# Side-chain substitutions in a nanobody against 8-oxo-dGTP diphosphatase

The target was 8-oxo-dGTP diphosphatase from Pseudomonadota, an enzyme that hydrolyses an oxidized nucleotide before it can be incorporated into DNA.

Target sequence, possibly one domain of the protein: MPNTAPEQHVIALVAVFNSNHELLLLKRPDDVHCGGLWSLPGGKIENNEMPLQAALRELKEETNLSGKIWRHLGKSSHSYADRTLHFLLFVCYCPDISNIHAESEYIWLKRDTLDPYPMPEANKKLIDMLFMDEVDNYLNTL

Starting nanobody sequence: QVQLVESGGGLVQAGGSLRLSCAASGSTRRFYRMGWYRQAPGKQRELVAAIRVYSKTEYADSVKGRFTLSRDNAKNTVYLQMNSLKPEDTAVYYCNVKRSPEYWGQGTQVTVSS

In silico complex, binder last:
């Protein structure tokens, strides 16, 4: 009998907001899964790494940004035939974006202007999380 | 700027029904979350129901099975069908739309008498 349970990956994603309450999207490199689509900064949580630590590390690695006032918004899962992705979504505030450095295209945009920027199917339920009351409360306290 | 126009509130006996309507104007862009909140005197405003784009409609536990939220995208309008109303449903009901910033209606009173 095949013992081919799908691989499980836990991914930390970051909704980073700047001082204009704009959200950062990064364009995925053309040579990876879902290349050319837009996504939130983030990546796989490493062994012995806490989810918040992964979120901080991935944001710094991908954008050179250091966020503050971190909150966990929620989680979502998406299954493919050969793997299941578990996303943990965090929010942070980055008022000084002057040192941003990303290897691929990026854009800052209001969270309600996402339509022109296609995202992977796996990320779509995360879009709904950006509109939870918790996010409005968060932005109003900045 | 988005404007929200609410209607359909009023006085009804327990066990009765009301249908609230909220029409949004001032934008052709998609509303990623629209719904209803309510606030009774002396209580915090609470979510009643919200339509989302990719996930199921969210309902407060206290209204599940009695209230149904629906949307007419052509009119940018959400409707809250409230059945089997109870005195504890008495509150001011507010339409809410999540944008940057979020927008609130003026509120419509729903009073359920025993």
């Amino acid at each position: 009998m095949p013992n081919t349970a799908p691989e499980q990956h836990v991914i930390a994603l970051v909704a980073v907001f700047n001082s204009n309450h704009e959200l950062l999207l990064l364009k995925r490199p053309d040579d990876v899964h879902c290349g050319g689509l837009w996504s939130l900064p983030g990546g796989k949580i490493e062994n012995n790494e806490m989810p918040l630590q992964a979120a901080l590390r991935e944001l710094k690695e991908e954008t050179n940004l250091s966020g503050k006032i971190w909150r966990h918004l929620g989680k979502s899962s998406h299954s493919y035939a050969d793997r299941t992705l578990h996303f943990l979504l965090f929010v942070c505030y980055c008022p000084d974006i002057s040192n941003i450095h990303a290897e691929s295209e990026y854009i800052w945009l209001k969270r309600d202007t996402l339509d022109p920027y296609p995202m992977p199917e796996a990320n779509k339920k995360l879009i709904d999380m950006l509109f939870m009351d918790e996010v409005d409360n968060y932005l109003n306290t900045l | 700027q988005v404007q929200l126009v609410e209607s359909g509130g009023g006085l009804v006996q327990a066990g009765g029904s009301l249908r609230l309507s909220c029409a949004a104007s001032g934008s052709t862009r998609r509303f990623y979350r629209m719904g209803w909140y309510r606030q009774a005197p002396g209580k915090q405003r609470e979510l009643v129901a919200a339509i989302r784009v990719y996930s199921k409609t969210e309902y407060a536990d206290s209204v599940k099975g009695r209230f149904t939220l629906s949307r007419d995208n052509a009119k940018n309008t959400v409707y809250l069908q409230m059945n089997s109303l109870k005195p504890e449903d008495t509150a001011v009901y507010y339409c809410n739309v999540k944008r940057s910033p979020e927008y609130w209606g003026q509120g419509t009173q729903v009073t359920v008498s025993s």

The site on the target comprised a loop from Lys110 to Asp115 and a mostly helical stretch from Lys124 to Asp136, where aspartates and basic residues lay alongside hydrophobic Ile127 and Phe131. Residues are numbered sequentially along each chain, not by an antibody scheme.

All structures and binding outcomes here were computed predictions, not measurements. Each mutant was built on the running best, initially the starting nanobody, and compared with it.

## 1. Tyr32→Gly + Ser55→Arg

In the binder's first complementarity-determining region (CDR1), Tyr32 lay against target Asp112, Ile127 and Phe131 and hydrogen-bonded to the side chain and backbone of Asp115. Ser55, in CDR2, bonded to target Asp128 through its backbone and hydroxyl.

The mutant scored far below the starting design and was set aside. It could not be placed reliably on the target. Losing the aromatic ring or crowding Asp128 could each have been responsible, and the pair did not separate these effects.

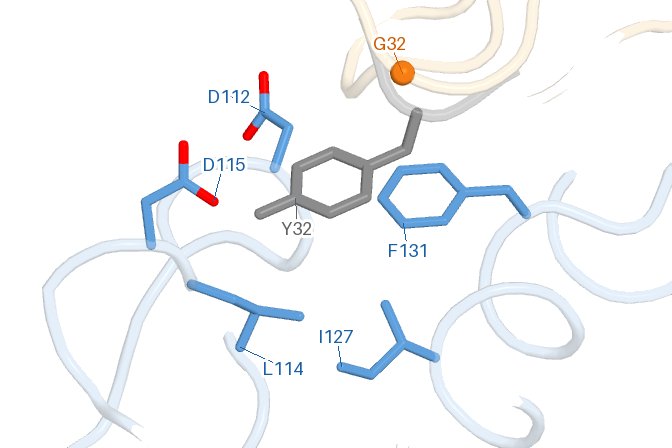
Tyr32→Gly overlaid on the earlier pose, with the old side chain gray, the new residue orange, and target Asp112, Asp115, Ile127 and Phe131 blue. Only one of the repeated predictions is pictured each time, with dashes for its possible hydrogen bonds; the discussion ignores those that don't recur across predictions.

## 2. Ser100→Asn

Binder Ser100, in CDR3, rested against target Lys110. With asparagine there, predicted affinity was much lower, and the starting design remained the running best. No dependable binding geometry emerged, but the larger amide may have been hard to fit beside the target loop.

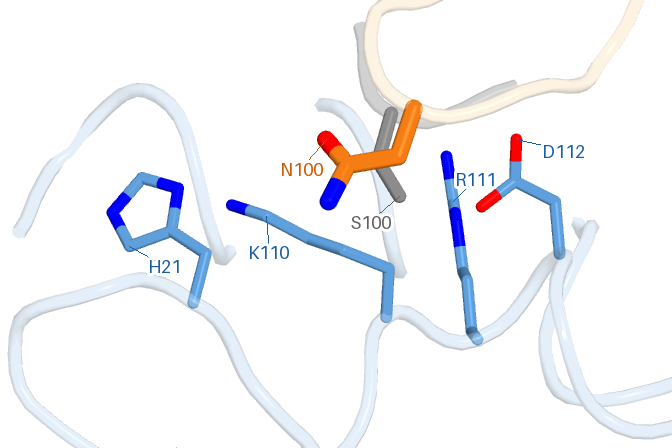
Ser100→Asn overlaid on the earlier pose, near target His21, Lys110, Arg111 and Asp112.

## 3. Glu102→Ile

The binder's CDR3 held Glu102 close to target Asp133 and Asp136, which shared its negative charge. The isoleucine mutant scored above the starting design and became the running best.

Ile102 settled against Asp136, and binder Lys98 gained a hydrogen bond to the backbone of target Phe131. Relief of charge repulsion was the likely benefit, perhaps helped by the new packing.

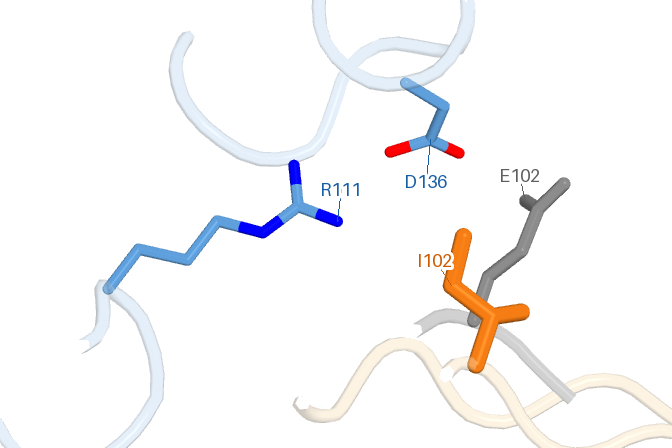
Glu102→Ile beside target Arg111 and Asp136.

## 4. Tyr54→Gln

Tyr54, in the binder's CDR2, lay along target Lys124, Ile127 and Asp128, its backbone hydrogen-bonded to Asp128. Glutamine lowered predicted affinity sharply, so tyrosine stayed.

The mutant had no convincing position on the target. Glutamine could in principle have made the same backbone bond, which suggested that the broad ring covering the helix was the important loss.

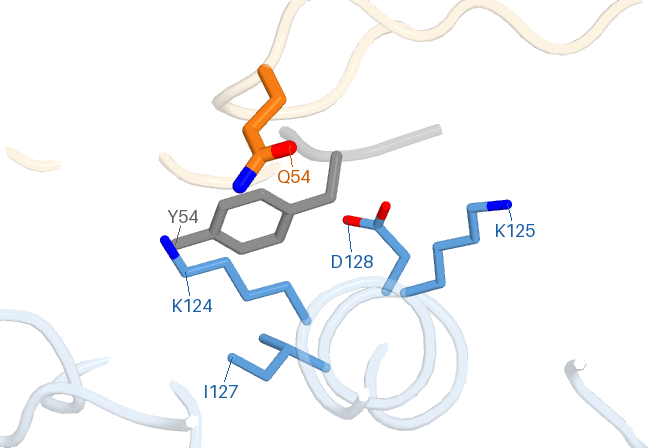
Tyr54→Gln superimposed on the earlier pose, with target Lys124, Lys125, Ile127 and Asp128.

## 5. Ser100→Gln

In the running best, binder Ser100 touched target Lys110 and also hydrogen-bonded to Asp112. The glutamine mutant scored far below that design and was dropped.

Gln100 still touched Lys110 and reached the backbones of target His21 and Arg111 with new hydrogen bonds, but the bond to Asp112 was gone. As with asparagine, a larger side chain seemed to suit this spot poorly, even when it found partners of its own.

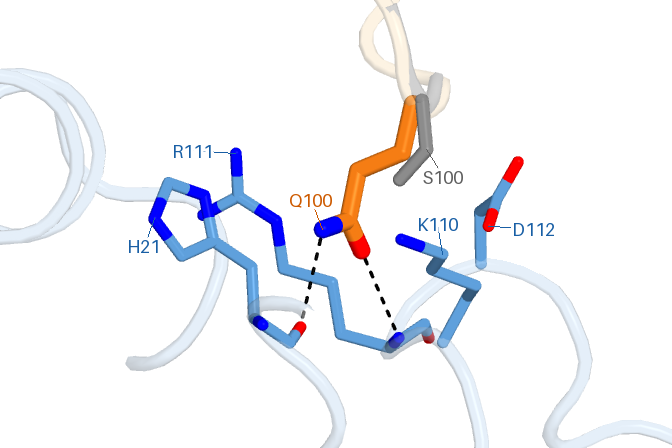
Ser100→Gln among target His21, Lys110, Arg111 and Asp112.

## 6. Val53→Pro

Binder Val53, in CDR2, made a backbone hydrogen bond to target Asp128. Predicted affinity was far lower with proline, and the running best stood.

No reliable complex was obtained. Proline lacks the backbone amide hydrogen needed to bond to a carboxylate, and its ring may also have distorted the turn that presented binder Tyr54 and Ser55 to the same aspartate.

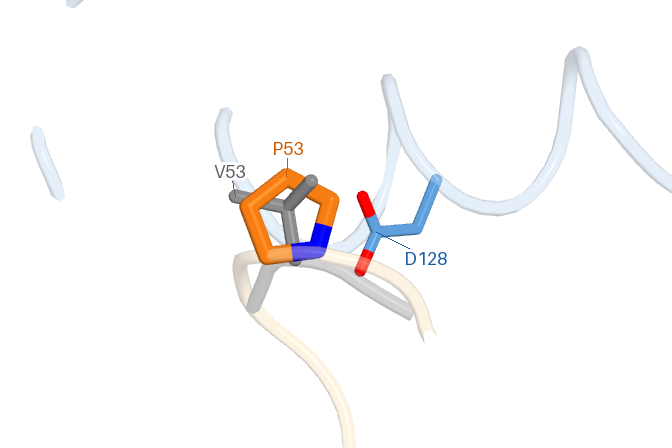
Val53→Pro next to target Asp128.

## 7. Tyr54→Ile

This substitution put a branched hydrocarbon in place of the binder ring that covered target Lys124, Ile127 and Asp128. The mutant scored far below the running best and was not kept.

Its placement on the target was uncertain. Since neither polar glutamine nor hydrophobic isoleucine could stand in for tyrosine, the position probably depended on the ring's size and flat shape.

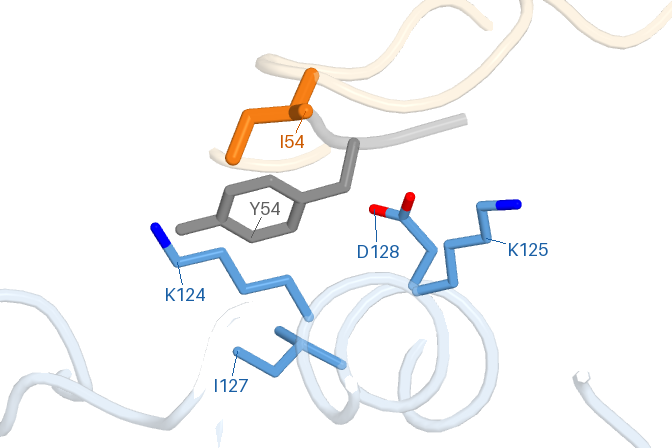
Tyr54→Ile overlaid on the earlier pose, against target Lys124, Lys125, Ile127 and Asp128.

## 8. Arg30→Lys

Arg30, in the binder's CDR1, leaned on target Asp115 and formed a salt bridge with it. Lysine left predicted affinity about level, and the running best did not change.

Lys30 preserved both interactions, although binder Tyr32 lost its hydrogen bond to the Asp115 side chain. Either long, positive residue apparently served here.

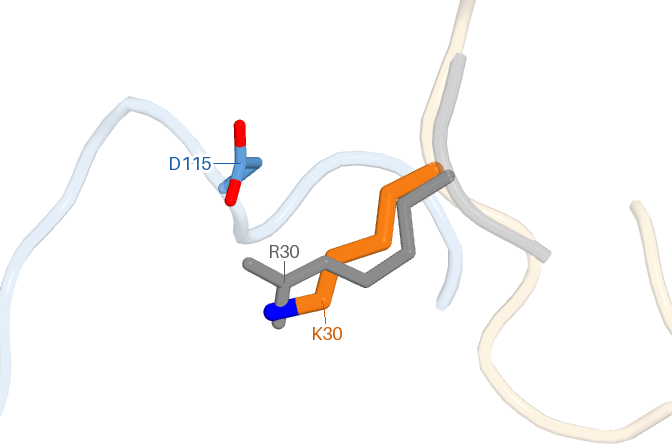
Arg30→Lys beside target Asp115.

## 9. Tyr32→Arg

Binder Tyr32 spanned the target's loop and helix, touching Asp112, Ile127 and Phe131 while hydrogen-bonding to Asp115. The arginine mutant scored below the running best, which kept its tyrosine.

Arg32 formed a salt bridge with Asp115 and contacted target Leu114 and Phe131, but no longer Asp112 or Ile127. Packing was also lost between binder Arg30 and Asp115, and between binder Tyr54 and Ile127. The new charge pair probably could not repay the loss of close fit around the ring.

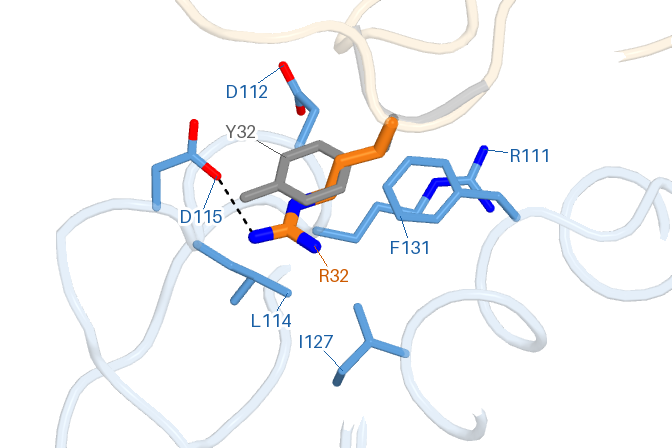
Tyr32→Arg with target Asp112, Leu114, Asp115, Ile127 and Phe131.

## 10. Arg30→Lys + Val53→Ala

Binder Arg30 was salt-bridged to target Asp115, and binder Val53 engaged target Asp128 through its backbone. Predicted affinity was higher for the double mutant, and both substitutions joined Ile102 in the running best.

Ala53 kept the backbone bond. Lys30 touched Asp115 without a salt bridge, and binder Tyr32 again lost its bond to that side chain, so the contacts did not explain the gain. Because Arg30→Lys alone had been neutral, the benefit probably came from alanine, by itself or together with lysine.

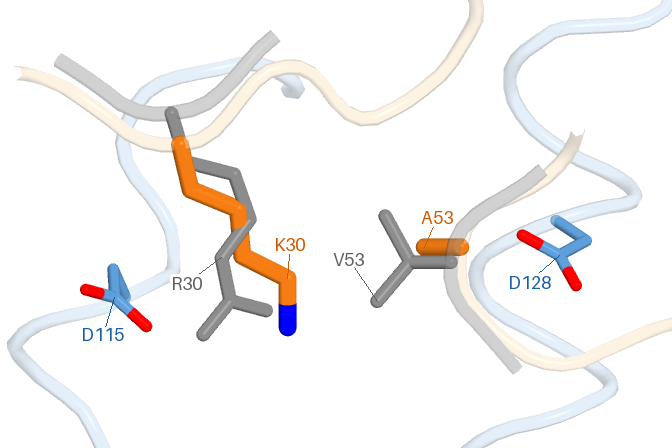
Arg30→Lys + Val53→Ala with target Asp115 and Asp128.

## 11. Arg99→Pro

Arg99, in the binder's CDR3, now simply rested on target Asp112. Proline put the mutant far below the running best, and it was discarded.

Pro99 still touched Asp112, but contacts disappeared elsewhere. Binder Arg29 and Arg33 lost hydrogen bonds to the backbones of target Asp112 and Phe131, respectively, and binder Lys30 parted from Asp115. Proline may have reshaped CDR3 enough to shift how CDR1 met the target.

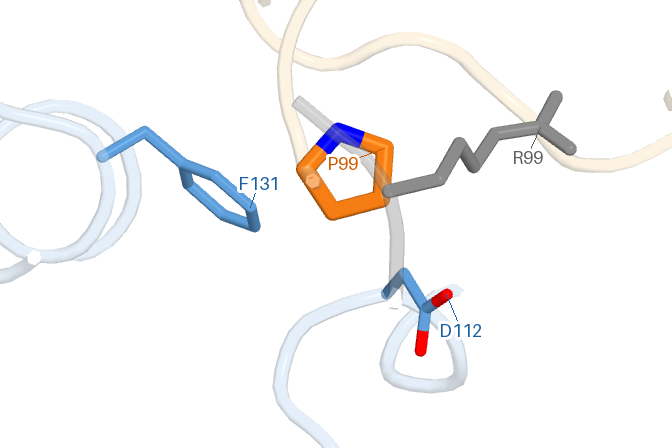
Arg99→Pro near target Asp112 and Phe131.

## 12. Ser100→Asn

This substitution recurred in a binder whose Ser100 touched target Lys110 and bonded to Asp112 through both backbone and hydroxyl. Predicted affinity was again much lower, and serine was retained.

The mutant could not be positioned with confidence. The same result in a different background strengthened the inference that the target loop favored a small hydrogen-bonding residue here.

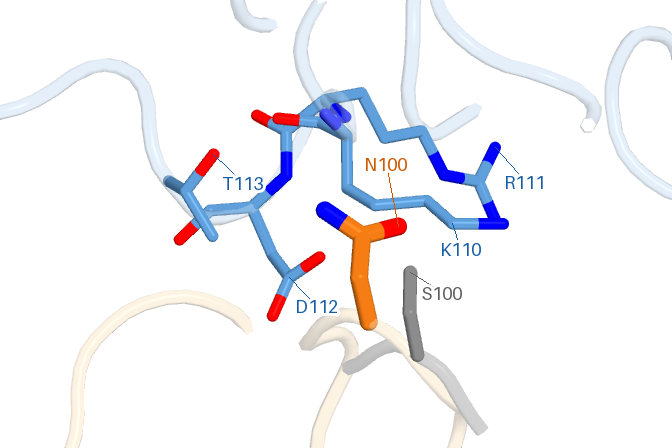
Ser100→Asn superimposed on the earlier pose, beside target Lys110, Arg111, Asp112 and Thr113.

## 13. Lys98→Phe + Ile102→Arg

Binder Lys98 formed salt bridges with target Asp133 and Asp136, lay against Phe131 and bonded to its backbone. Binder Ile102 touched Asp136. Together the substitutions scored far below the running best, and neither was carried forward.

Phe98 contacted target Arg111, Asp112 and Phe131, while Arg102 took over the salt bridges. Binder Tyr32 regained its bond to target Asp115 but left Ile127, and binder Arg99 left Asp112. A positive charge may have been more useful at position 98 than at 102, or the phenyl ring may have displaced its neighbors; neither substitution was tested alone.

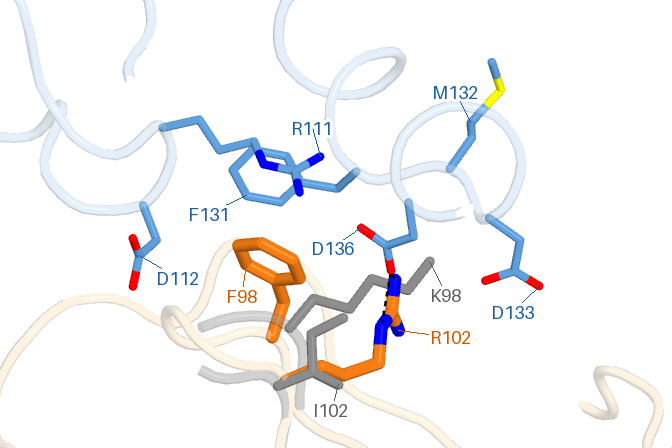
Lys98→Phe + Ile102→Arg with target Arg111, Asp112, Phe131, Asp133 and Asp136.

## 14. Ser55→Leu

Both the backbone and the hydroxyl of binder Ser55 hydrogen-bonded to target Asp128. Leucine gave a far lower predicted affinity and was not adopted.

No trustworthy arrangement of the complex resulted. Leucine removed the hydroxyl and presumably pushed nonpolar bulk against a charged group. This suggested that losing serine could also have contributed to the result of Tyr32→Gly + Ser55→Arg.

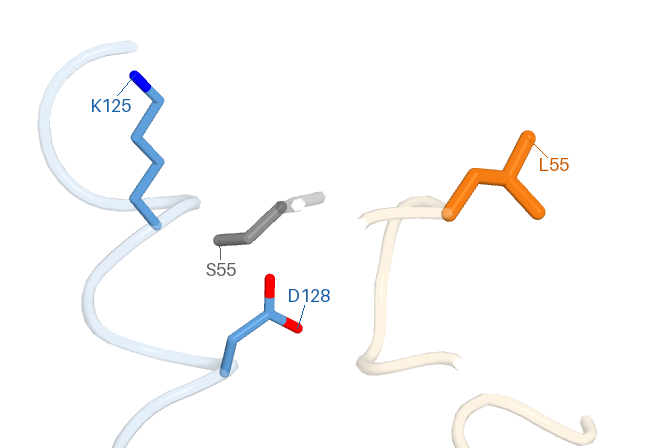
Ser55→Leu overlaid on the earlier pose, near target Lys125 and Asp128.

## 15. Tyr54→Gln

With alanine now beside it, binder Tyr54 still covered target Lys124, Ile127 and Asp128 and kept its backbone bond to Asp128. Once more the glutamine mutant scored far below the running best, which stayed in place.

Its binding geometry was unresolved. Shrinking the neighboring residue had apparently not eased the need for the ring.

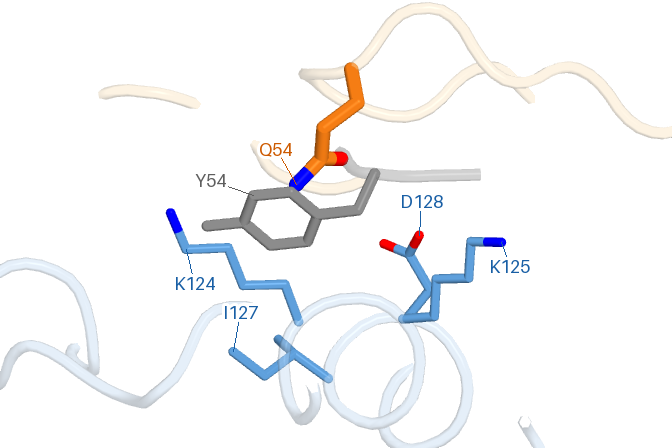
Tyr54→Gln laid over the earlier pose, alongside target Lys124, Lys125, Ile127 and Asp128.

## The resulting design and what the target favored

The overall best design carried Arg30→Lys + Val53→Ala + Glu102→Ile. It scored far above the starting nanobody, and its interface was predicted with moderate confidence.

Final sequence: QVQLVESGGGLVQAGGSLRLSCAASGSTRKFYRMGWYRQAPGKQRELVAAIRAYSKTEYADSVKGRFTLSRDNAKNTVYLQMNSLKPEDTAVYYCNVKRSPIYWGQGTQVTVSS

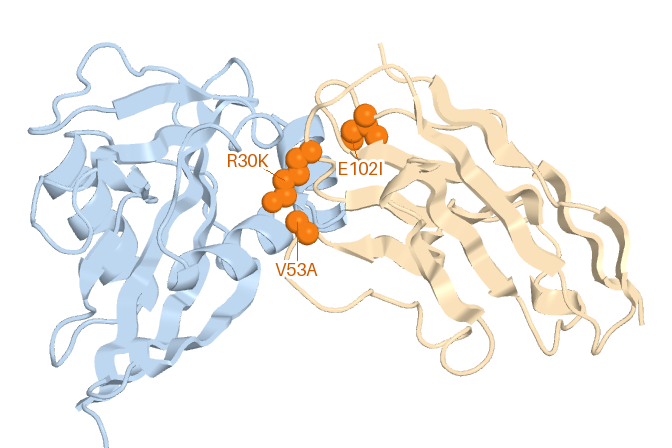
The whole final complex, with the target pale blue, the binder pale orange and the side chains that differ from the start as orange spheres.

The predictions favored tyrosines at binder positions 32 and 54, covering the region around target Ile127 and Phe131. They also favored small hydroxyl side chains at positions 55 and 100, bonded to target Asp128 and Asp112, respectively. Position 53 appeared to need a backbone free to bond to Asp128, which alanine provided, while position 30 accepted lysine or arginine.

Near target Asp133 and Asp136, the preferred arrangement was a positive Lys98 with an uncharged Ile102. Binder Arg29, Arg33, Tyr37 and Arg52 also contacted the target but were never varied, so their importance remained untested.

The predictions weighed against an acidic residue at 102, proline at 53 or 99, larger side chains at 55 or 100, and loss of either tyrosine ring. New hydrogen bonds or salt bridges did not raise predicted affinity in the mutants that gave up existing contacts to make them.